Designing a minibinder against the dioxygenase BphC

The target is the manganese-dependent 2,3-dihydroxybiphenyl 1,2-dioxygenase (BphC) of Geobacillus genomosp. 3.

Target sequence: MTAEIAKFGHIALITPNLEKSVWFFRDIVGLEEVDRQGDTIFLRAWGDWEHHTLSLTPGNRARVDHIAWRTKRPEDVETFAEQLKAKGTEVQWIEPGEEKGQGKAIRFRLPNGYPFEIYYDVEKPKAPEGKKSRLKNNVYRPSYGIAPRRIDHVNVWTTNPSEIHQWLKDNMGFKMREYIRLNNGFVAGGWMSVTPLVHDIGVMVDPKGQPNRLHHFAYYLDNVTDILRAADILREHDITIEMGGPGRHGISQAFFLYVKDPGSGHRLELFSGGYLIFDPDWEPIEWQEHELQEGLIWYGPEMKPGGPMDDTTEC

Starting binder: SPEVRQMLQRLEQAIQRAREMIERGDLDEAIEELLQLLREILRALREALKRNPRNPEVRSMLLRLLWAIALARMLIKRGDYDEAIEYLLELLREILQALEEALES

Backbone model:
Amino acid sequence: MTAEIAKFGHIALITPNLEKSVWFFRDIVGLEEVDRQGDTIFLRAWGDWEHHTLSLTPGNRARVDHIAWRTKRPEDVETFAEQLKAKGTEVQWIEPGEEKGQGKAIRFRLPNGYPFEIYYDVEKPKAPEGKKSRLKNNVYRPSYGIAPRRIDHVNVWTTNPSEIHQWLKDNMGFKMREYIRLNNGFVAGGWMSVTPLVHDIGVMVDPKGQPNRLHHFAYYLDNVTDILRAADILREHDITIEMGGPGRHGISQAFFLYVKDPGSGHRLELFSGGYLIFDPDWEPIEWQEHELQEGLIWYGPEMKPGGPMDDTTEC
Amino acid sequence: SPEVRQMLQRLEQAIQRAREMIERGDLDEAIEELLQLLREILRALREALKRNPRNPEVRSMLLRLLWAIALARMLIKRGDYDEAIEYLLELLREILQALEEALES
Repeated sequence: MTAEIAKFGHIALITPNLEKSVWFFRDIVGLEEVDRQGDTIFLRAWGDWEHHTLSLTPGNRARVDHIAWRTKRPEDVETFAEQLKAKGTEVQWIEPGEEKGQGKAIRFRLPNGYPFEIYYDVEKPKAPEGKKSRLKNNVYRPSYGIAPRRIDHVNVWTTNPSEIHQWLKDNMGFKMREYIRLNNGFVAGGWMSVTPLVHDIGVMVDPKGQPNRLHHFAYYLDNVTDILRAADILREHDITIEMGGPGRHGISQAFFLYVKDPGSGHRLELFSGGYLIFDPDWEPIEWQEHELQEGLIWYGPEMKPGGPMDDTTEC
Repeated sequence: SPEVRQMLQRLEQAIQRAREMIERGDLDEAIEELLQLLREILRALREALKRNPRNPEVRSMLLRLLWAIALARMLIKRGDYDEAIEYLLELLREILQALEEALES
């Protein structure tokens, strides 16, 4: 059997202000703090059947330690390791428990330097004492914060997106779902997935020419009205909503809201809706230059320099 | 190099003209001036790519600039002229800095 990626599992972030980042992700966003290991704090969206979907580690500046992908089968971790080594990729093994709540994993860098991890074994959430849901899946929605259901996708920037699109297809089985083609024929961005989502990962050209920046990662909310409530919560705490408010993408057709963690500057997308792809014969949607407004911002917020258009964190 | 120094002078002069247009409120003219300057840079990059089609730095810069022009045109289509000008000026300032650093090295 061919080794397969099952989903985007978690992202590990480095923050120069751990206390502020924990306040933002735990108390404002409403992720559950599930564990600690050394100075690292582990958080989870309430609906994810994972040990954690986010970790926060203190450091000198905002960085990405790794972007983690869960395999479909336990043996796939070793198969990916062998296939990557055979193609010249340097692979580091991570021993069970080296990352809290997780079994063995591999870490490696994509050609442009993105730090990826592939794993399978992971501890599952346990309900707090006396708070086990009669819905029987051992998840418990918090009564506070924005409380997103699950981690959804990651969006990253690079100098040549087509090279990374091809690498992801060839080495991790991602399929292109939507992309932007410029008038000269260059592909400026692509949205790819291994799940029914329109994207588990988006890879776009970096407007400042940097090789490996993290534009955002996303948490999913069940209803569009949850995005409006999120905006109220953010406004109540004087946290800037980027671009002036929520909007809708033509790509994915989802409603969105961008906000930076004030402790690190890492961008979070709050994401709701979006279509699902179940058909094996899906053909990718092309967006052309004259269609960019419809593709990126169907309606809603302003694009301004110094925000989601060109400013973000390095990996 | 004399070619880089001449390009730098042309960039500085064009940026100054655009700033004067902005002060007068001639936003459409300012945008066209900045876009024309970027097209000159694109032309130079395309010529460089013809001479060495496998140069990844030239290819990456060409893609970056084409994307920036596409985004600026999107802002103009939305009526966001101040944002388009700010974006184009910031991009050109970064190009100027890179050219100045090349001259000093």

Nothing here was measured: all structures and effects on binding are a model's predictions.

Q: What do L63Y/A68M, both in the binder's third helix, do to the starting design?

A: Computed binding stays level, so neither is kept. Tyr63 holds leucine's contact with target Phe186 but trades target Val205 for Asn160. The longer Met68 reaches target Pro207, while binder Leu62 leaves Phe186. Gains and losses may cancel.

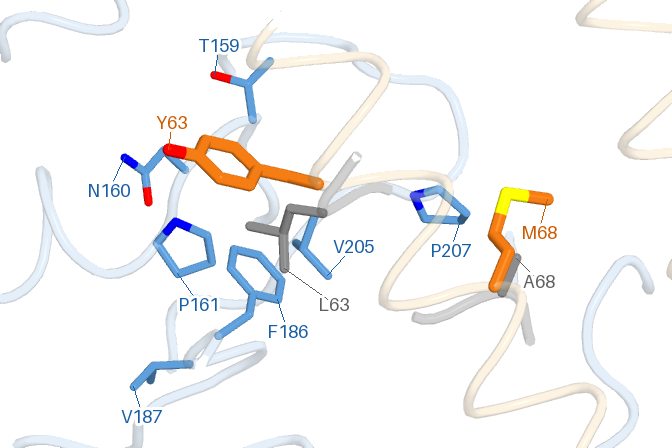
L63Y/A68M near target Asn160, Phe186, Val205 and Pro207, with old side chains gray, new ones orange and target residues blue. Only one of the repeated predictions is pictured each time, with dashes for its possible hydrogen bonds; the text follows the consensus of the predictions, so the two can differ.

Q: What about reversing a charge in the fourth helix with E86R?

A: Computed binding goes down sharply, and the edit is dropped. The model can no longer place the binder reliably. Binder Glu86 had no stable contact with the target, so contacts do not explain this.

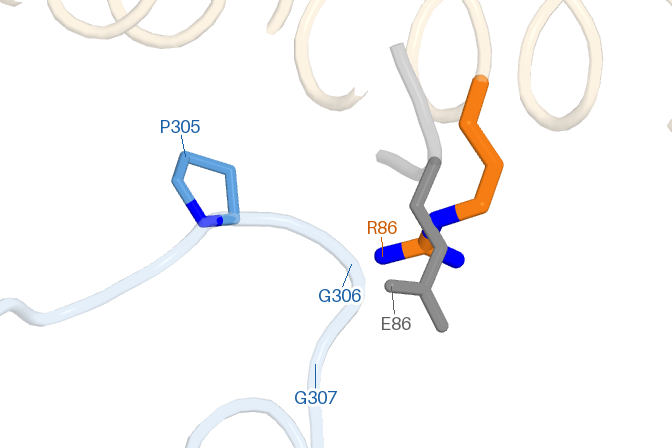
E86R near target Pro305, Gly306 and Gly307.

Q: How does K77W/E83H, in the third and fourth helices, fare?

A: This candidate is far less likely to bind, by the model, and is discarded. Binder Lys77 had hydrogen-bonded to the backbone of target His290, and binder Glu83 lay against target Lys304. With rings replacing both flexible, charged side chains, the binder's placement becomes uncertain. Either edit could be responsible.

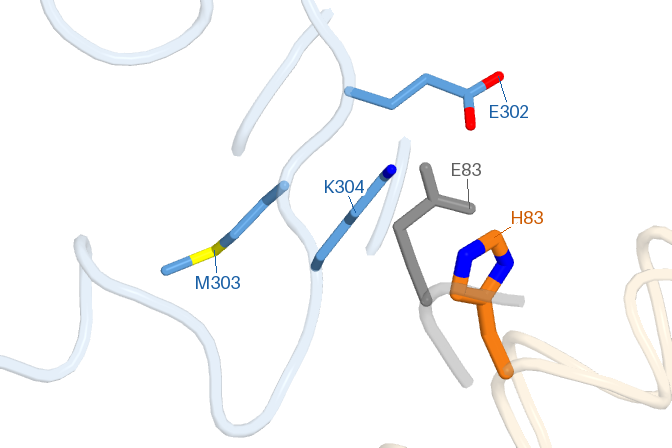
E83H near target Glu302, Met303 and Lys304.

Q: What follows from K50E/Y87F?

A: The pair is expected to hurt and is not kept. Without its hydroxyl, the binder's ring at 87 shifts from target Pro305 to Pro308, still touching Met309. Binder Lys77 loses its hydrogen bond, though others form elsewhere. Position 50, in the second helix, makes no lasting contact, but neither edit is tested alone.

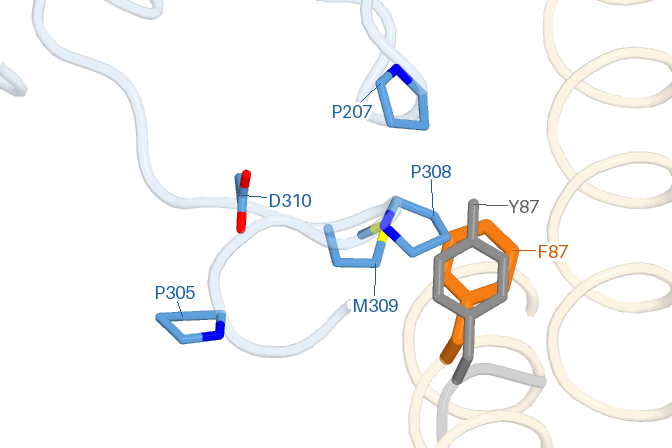
Y87F near target Pro305, Pro308 and Met309.

Q: And N55D/L63Y/L75F/L89M together?

A: Computed binding goes up, making this the best design so far. In the third helix, Leu75 touched only target Met309, whereas the larger Phe75 also reaches Met303 and Lys304. Binder Tyr63 again meets target Asn160 and Phe186, and binder Arg59 gains a salt bridge to target Glu163. Binder Asp55 and Met89 lie off the interface. No single edit can take the credit.

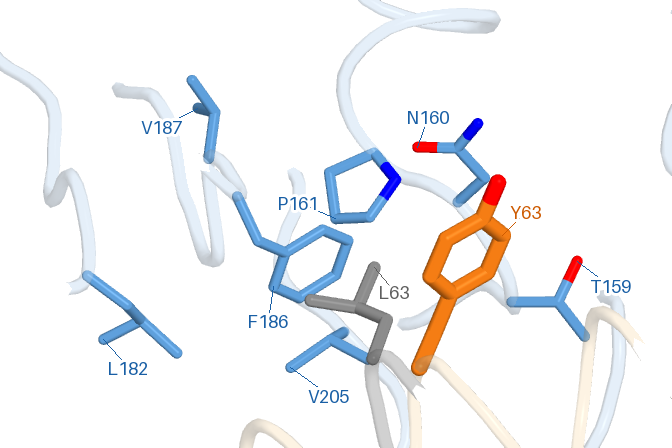
L63Y near target Asn160, Phe186 and Val205.

Q: What does adding A14L/P56E/E86R to this design do?

A: It is about equal by the score, so the edits are left out. Binder Glu86 now rests against target Pro305, a contact that arginine gives up, and the salt bridge from binder Arg59 also goes. Binder positions 14 and 56 do not engage the target.

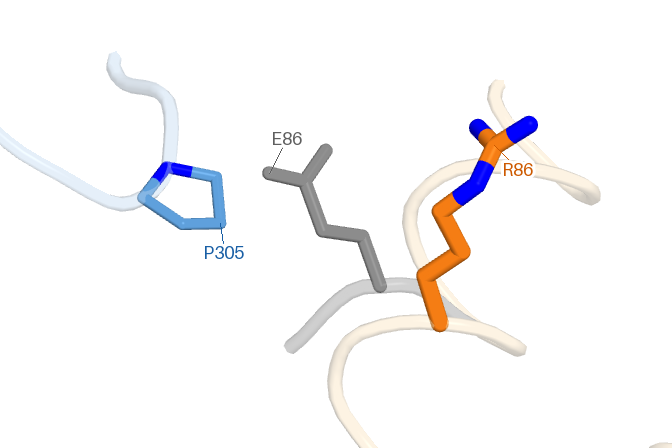
E86R beside target Pro305.

Q: How about A14L/E86R, leaving binder Pro56 in place?

A: Computed binding hardly moves, and nothing is carried forward. The same contacts with target Pro305 and Glu163 disappear, which suggests that neither is essential.

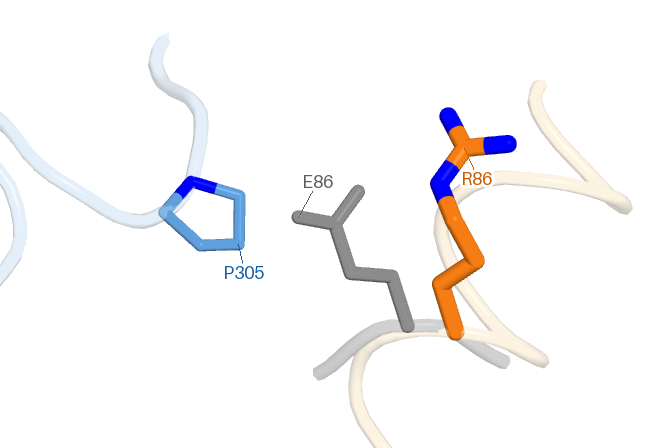
E86R with target Pro305.

Q: What is the effect of R43Q/F75L/E86R?

A: This candidate is expected to be a weaker binder and is set aside. Back as leucine, binder position 75 exchanges target Met303 and Lys304 for Pro305 while retaining Met309. Binder Arg86 loses Pro305, and Gln43, in the second helix, has no target partner. The smaller side chain at 75 is a tempting explanation, but it is not isolated here.

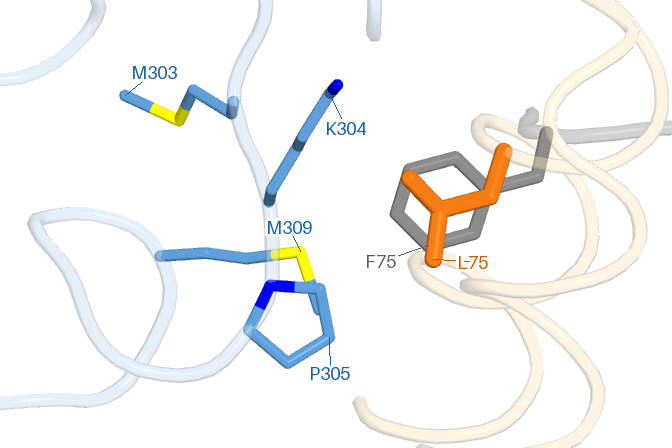
F75L near target Met303, Lys304, Pro305 and Met309.

Q: What does E86R alone do to the best design so far?

A: It is expected neither to help nor to hurt, and is not adopted. Arginine only grazes target Pro305, where glutamate sat against it. The previous loss therefore probably involves R43Q, F75L or the combination.

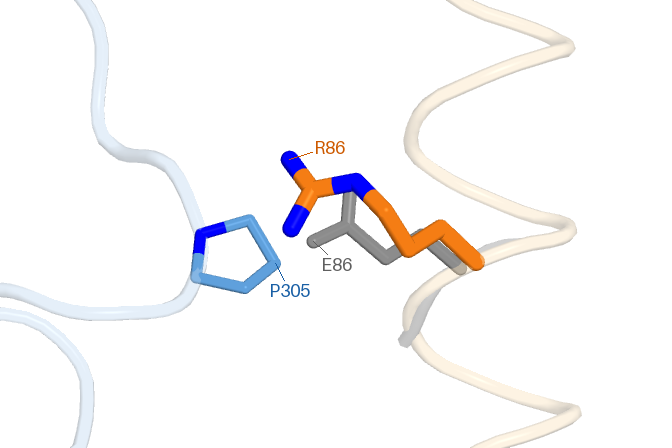
E86R next to target Pro305.

Q: Where does A14L/R46E/R54E/F75L lead?

A: It is slightly superior by the score and becomes the best design so far. Binder Leu75 now touches only target Pro305, and binder Trp67 regains a contact with target Ile180, so phenylalanine at 75 seems dispensable. Binder Arg46 had merely brushed target Asn184, and the new Leu14, Glu46 and Glu54 hold no target contact. The added negative charge might matter, but the contacts do not settle the cause.

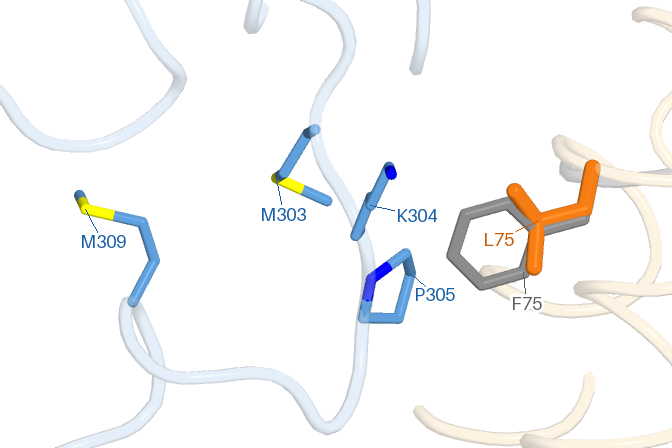
F75L among target Met303, Lys304, Pro305 and Met309.

Q: What happens with L37A/E57R, in the second and third helices?

A: Computed binding is essentially unchanged, and the pair is dropped. Neither position engages the target before or after, although binder Met74 picks up target Met303.

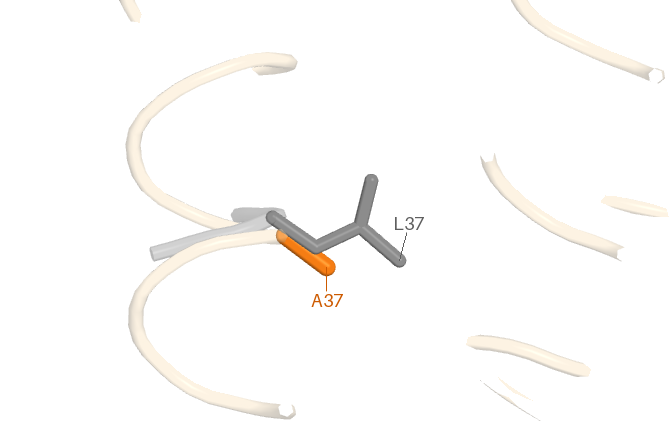
L37A, with no target residue close enough to show.

Q: How does E86R fare on its own in this newer background?

A: The candidate is about as likely to bind, by the model, so binder Glu86 stays. Arginine can donate a hydrogen bond where glutamate cannot, and here it makes one to the backbone of target Pro305, without evident benefit.

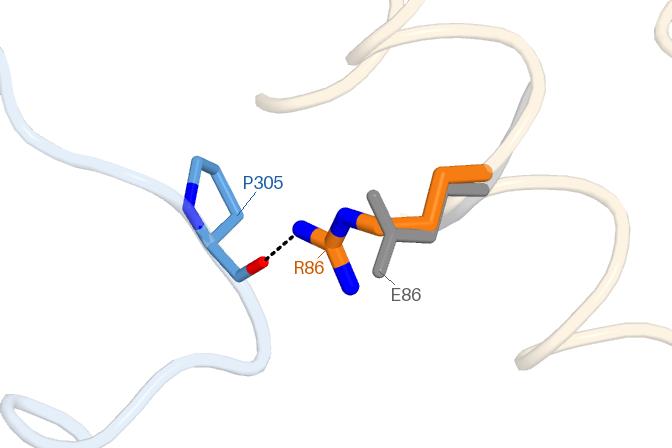
E86R alongside target Pro305.

Q: And the pairing E57R/E86R?

A: Computed binding goes up slightly, and both edits are kept. Binder Arg86 again bonds to the backbone of target Pro305, while binder Arg57 finds no partner. Neither edit gave a gain in the two preceding candidates, so small effects may be adding up.

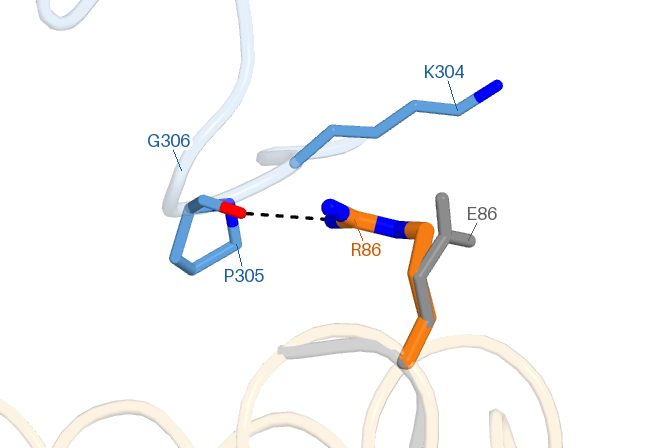
E86R near target Lys304, Pro305 and Gly306.

Q: What does R64W do in the third helix?

A: It is expected to hurt badly and is rejected. Binder Arg64 lies along the target loop of Pro207, Lys208 and Gly209, hydrogen-bonding to the Pro207 backbone. Tryptophan retains the bond but loses Gly209. Binder Leu71 moves from target Pro305 to Met309, and binder Tyr87 leaves target Gly306. A slender, flexible, positive side chain probably fits this loop better than a rigid ring system.

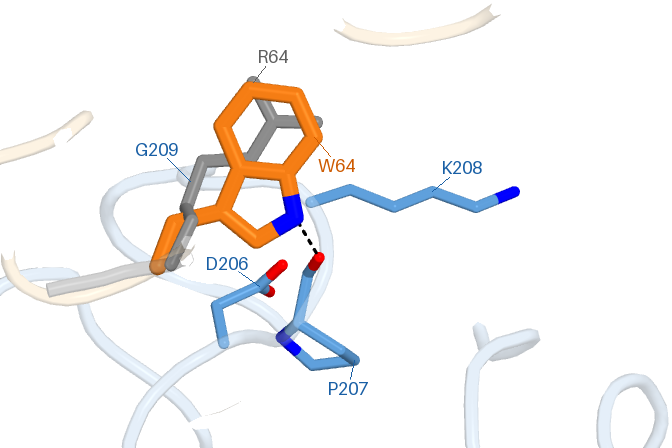
R64W near target Asp206, Pro207, Lys208 and Gly209.

The best design overall carries A14L/R46E/R54E/N55D/E57R/L63Y/E86R/L89M. It is expected to be a far stronger binder than the start, and its interface is predicted with confidence.

Final binder: SPEVRQMLQRLEQLIQRAREMIERGDLDEAIEELLQLLREILRALEEALKRNPEDPRVRSMLYRLLWAIALARMLIKRGDYDEAIRYLMELLREILQALEEALES

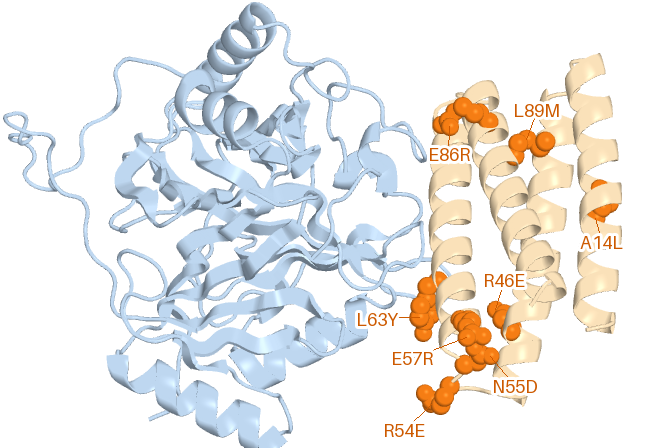
The final complex, with the target pale blue, the binder pale orange and side chains that differ from the start as orange spheres.

The predictions favor an interface carried by the binder's third helix. At its center, the large aromatic Trp67 covers a hydrophobic target patch including Ile180, Leu182, Met204, Val205 and Leu292. Binder Tyr63 and Leu66 meet target Phe186, the small Ala70 sits against target Leu182, and Met74 lies on target Leu292. Long, positive side chains supply polar contacts: binder Arg64 with the target's Pro207 loop, Arg73 with Glu289, Lys77 with His290 and Arg78 with Gln293. Most of these positions were never varied, so their roles are inferred from the modelled structure.

Around target Pro305, the predictions favor binder Leu71, Tyr87 and a hydrophobic residue at 75, where leucine or phenylalanine can serve. Arginine at 86 depends on its background: very harmful in the starting design, it is neutral alone in later ones. The predictions argue against tryptophan at 64, and against K77W/E83H, K50E/Y87F and R43Q/F75L/E86R as sets. They also show that a new contact need not raise computed binding.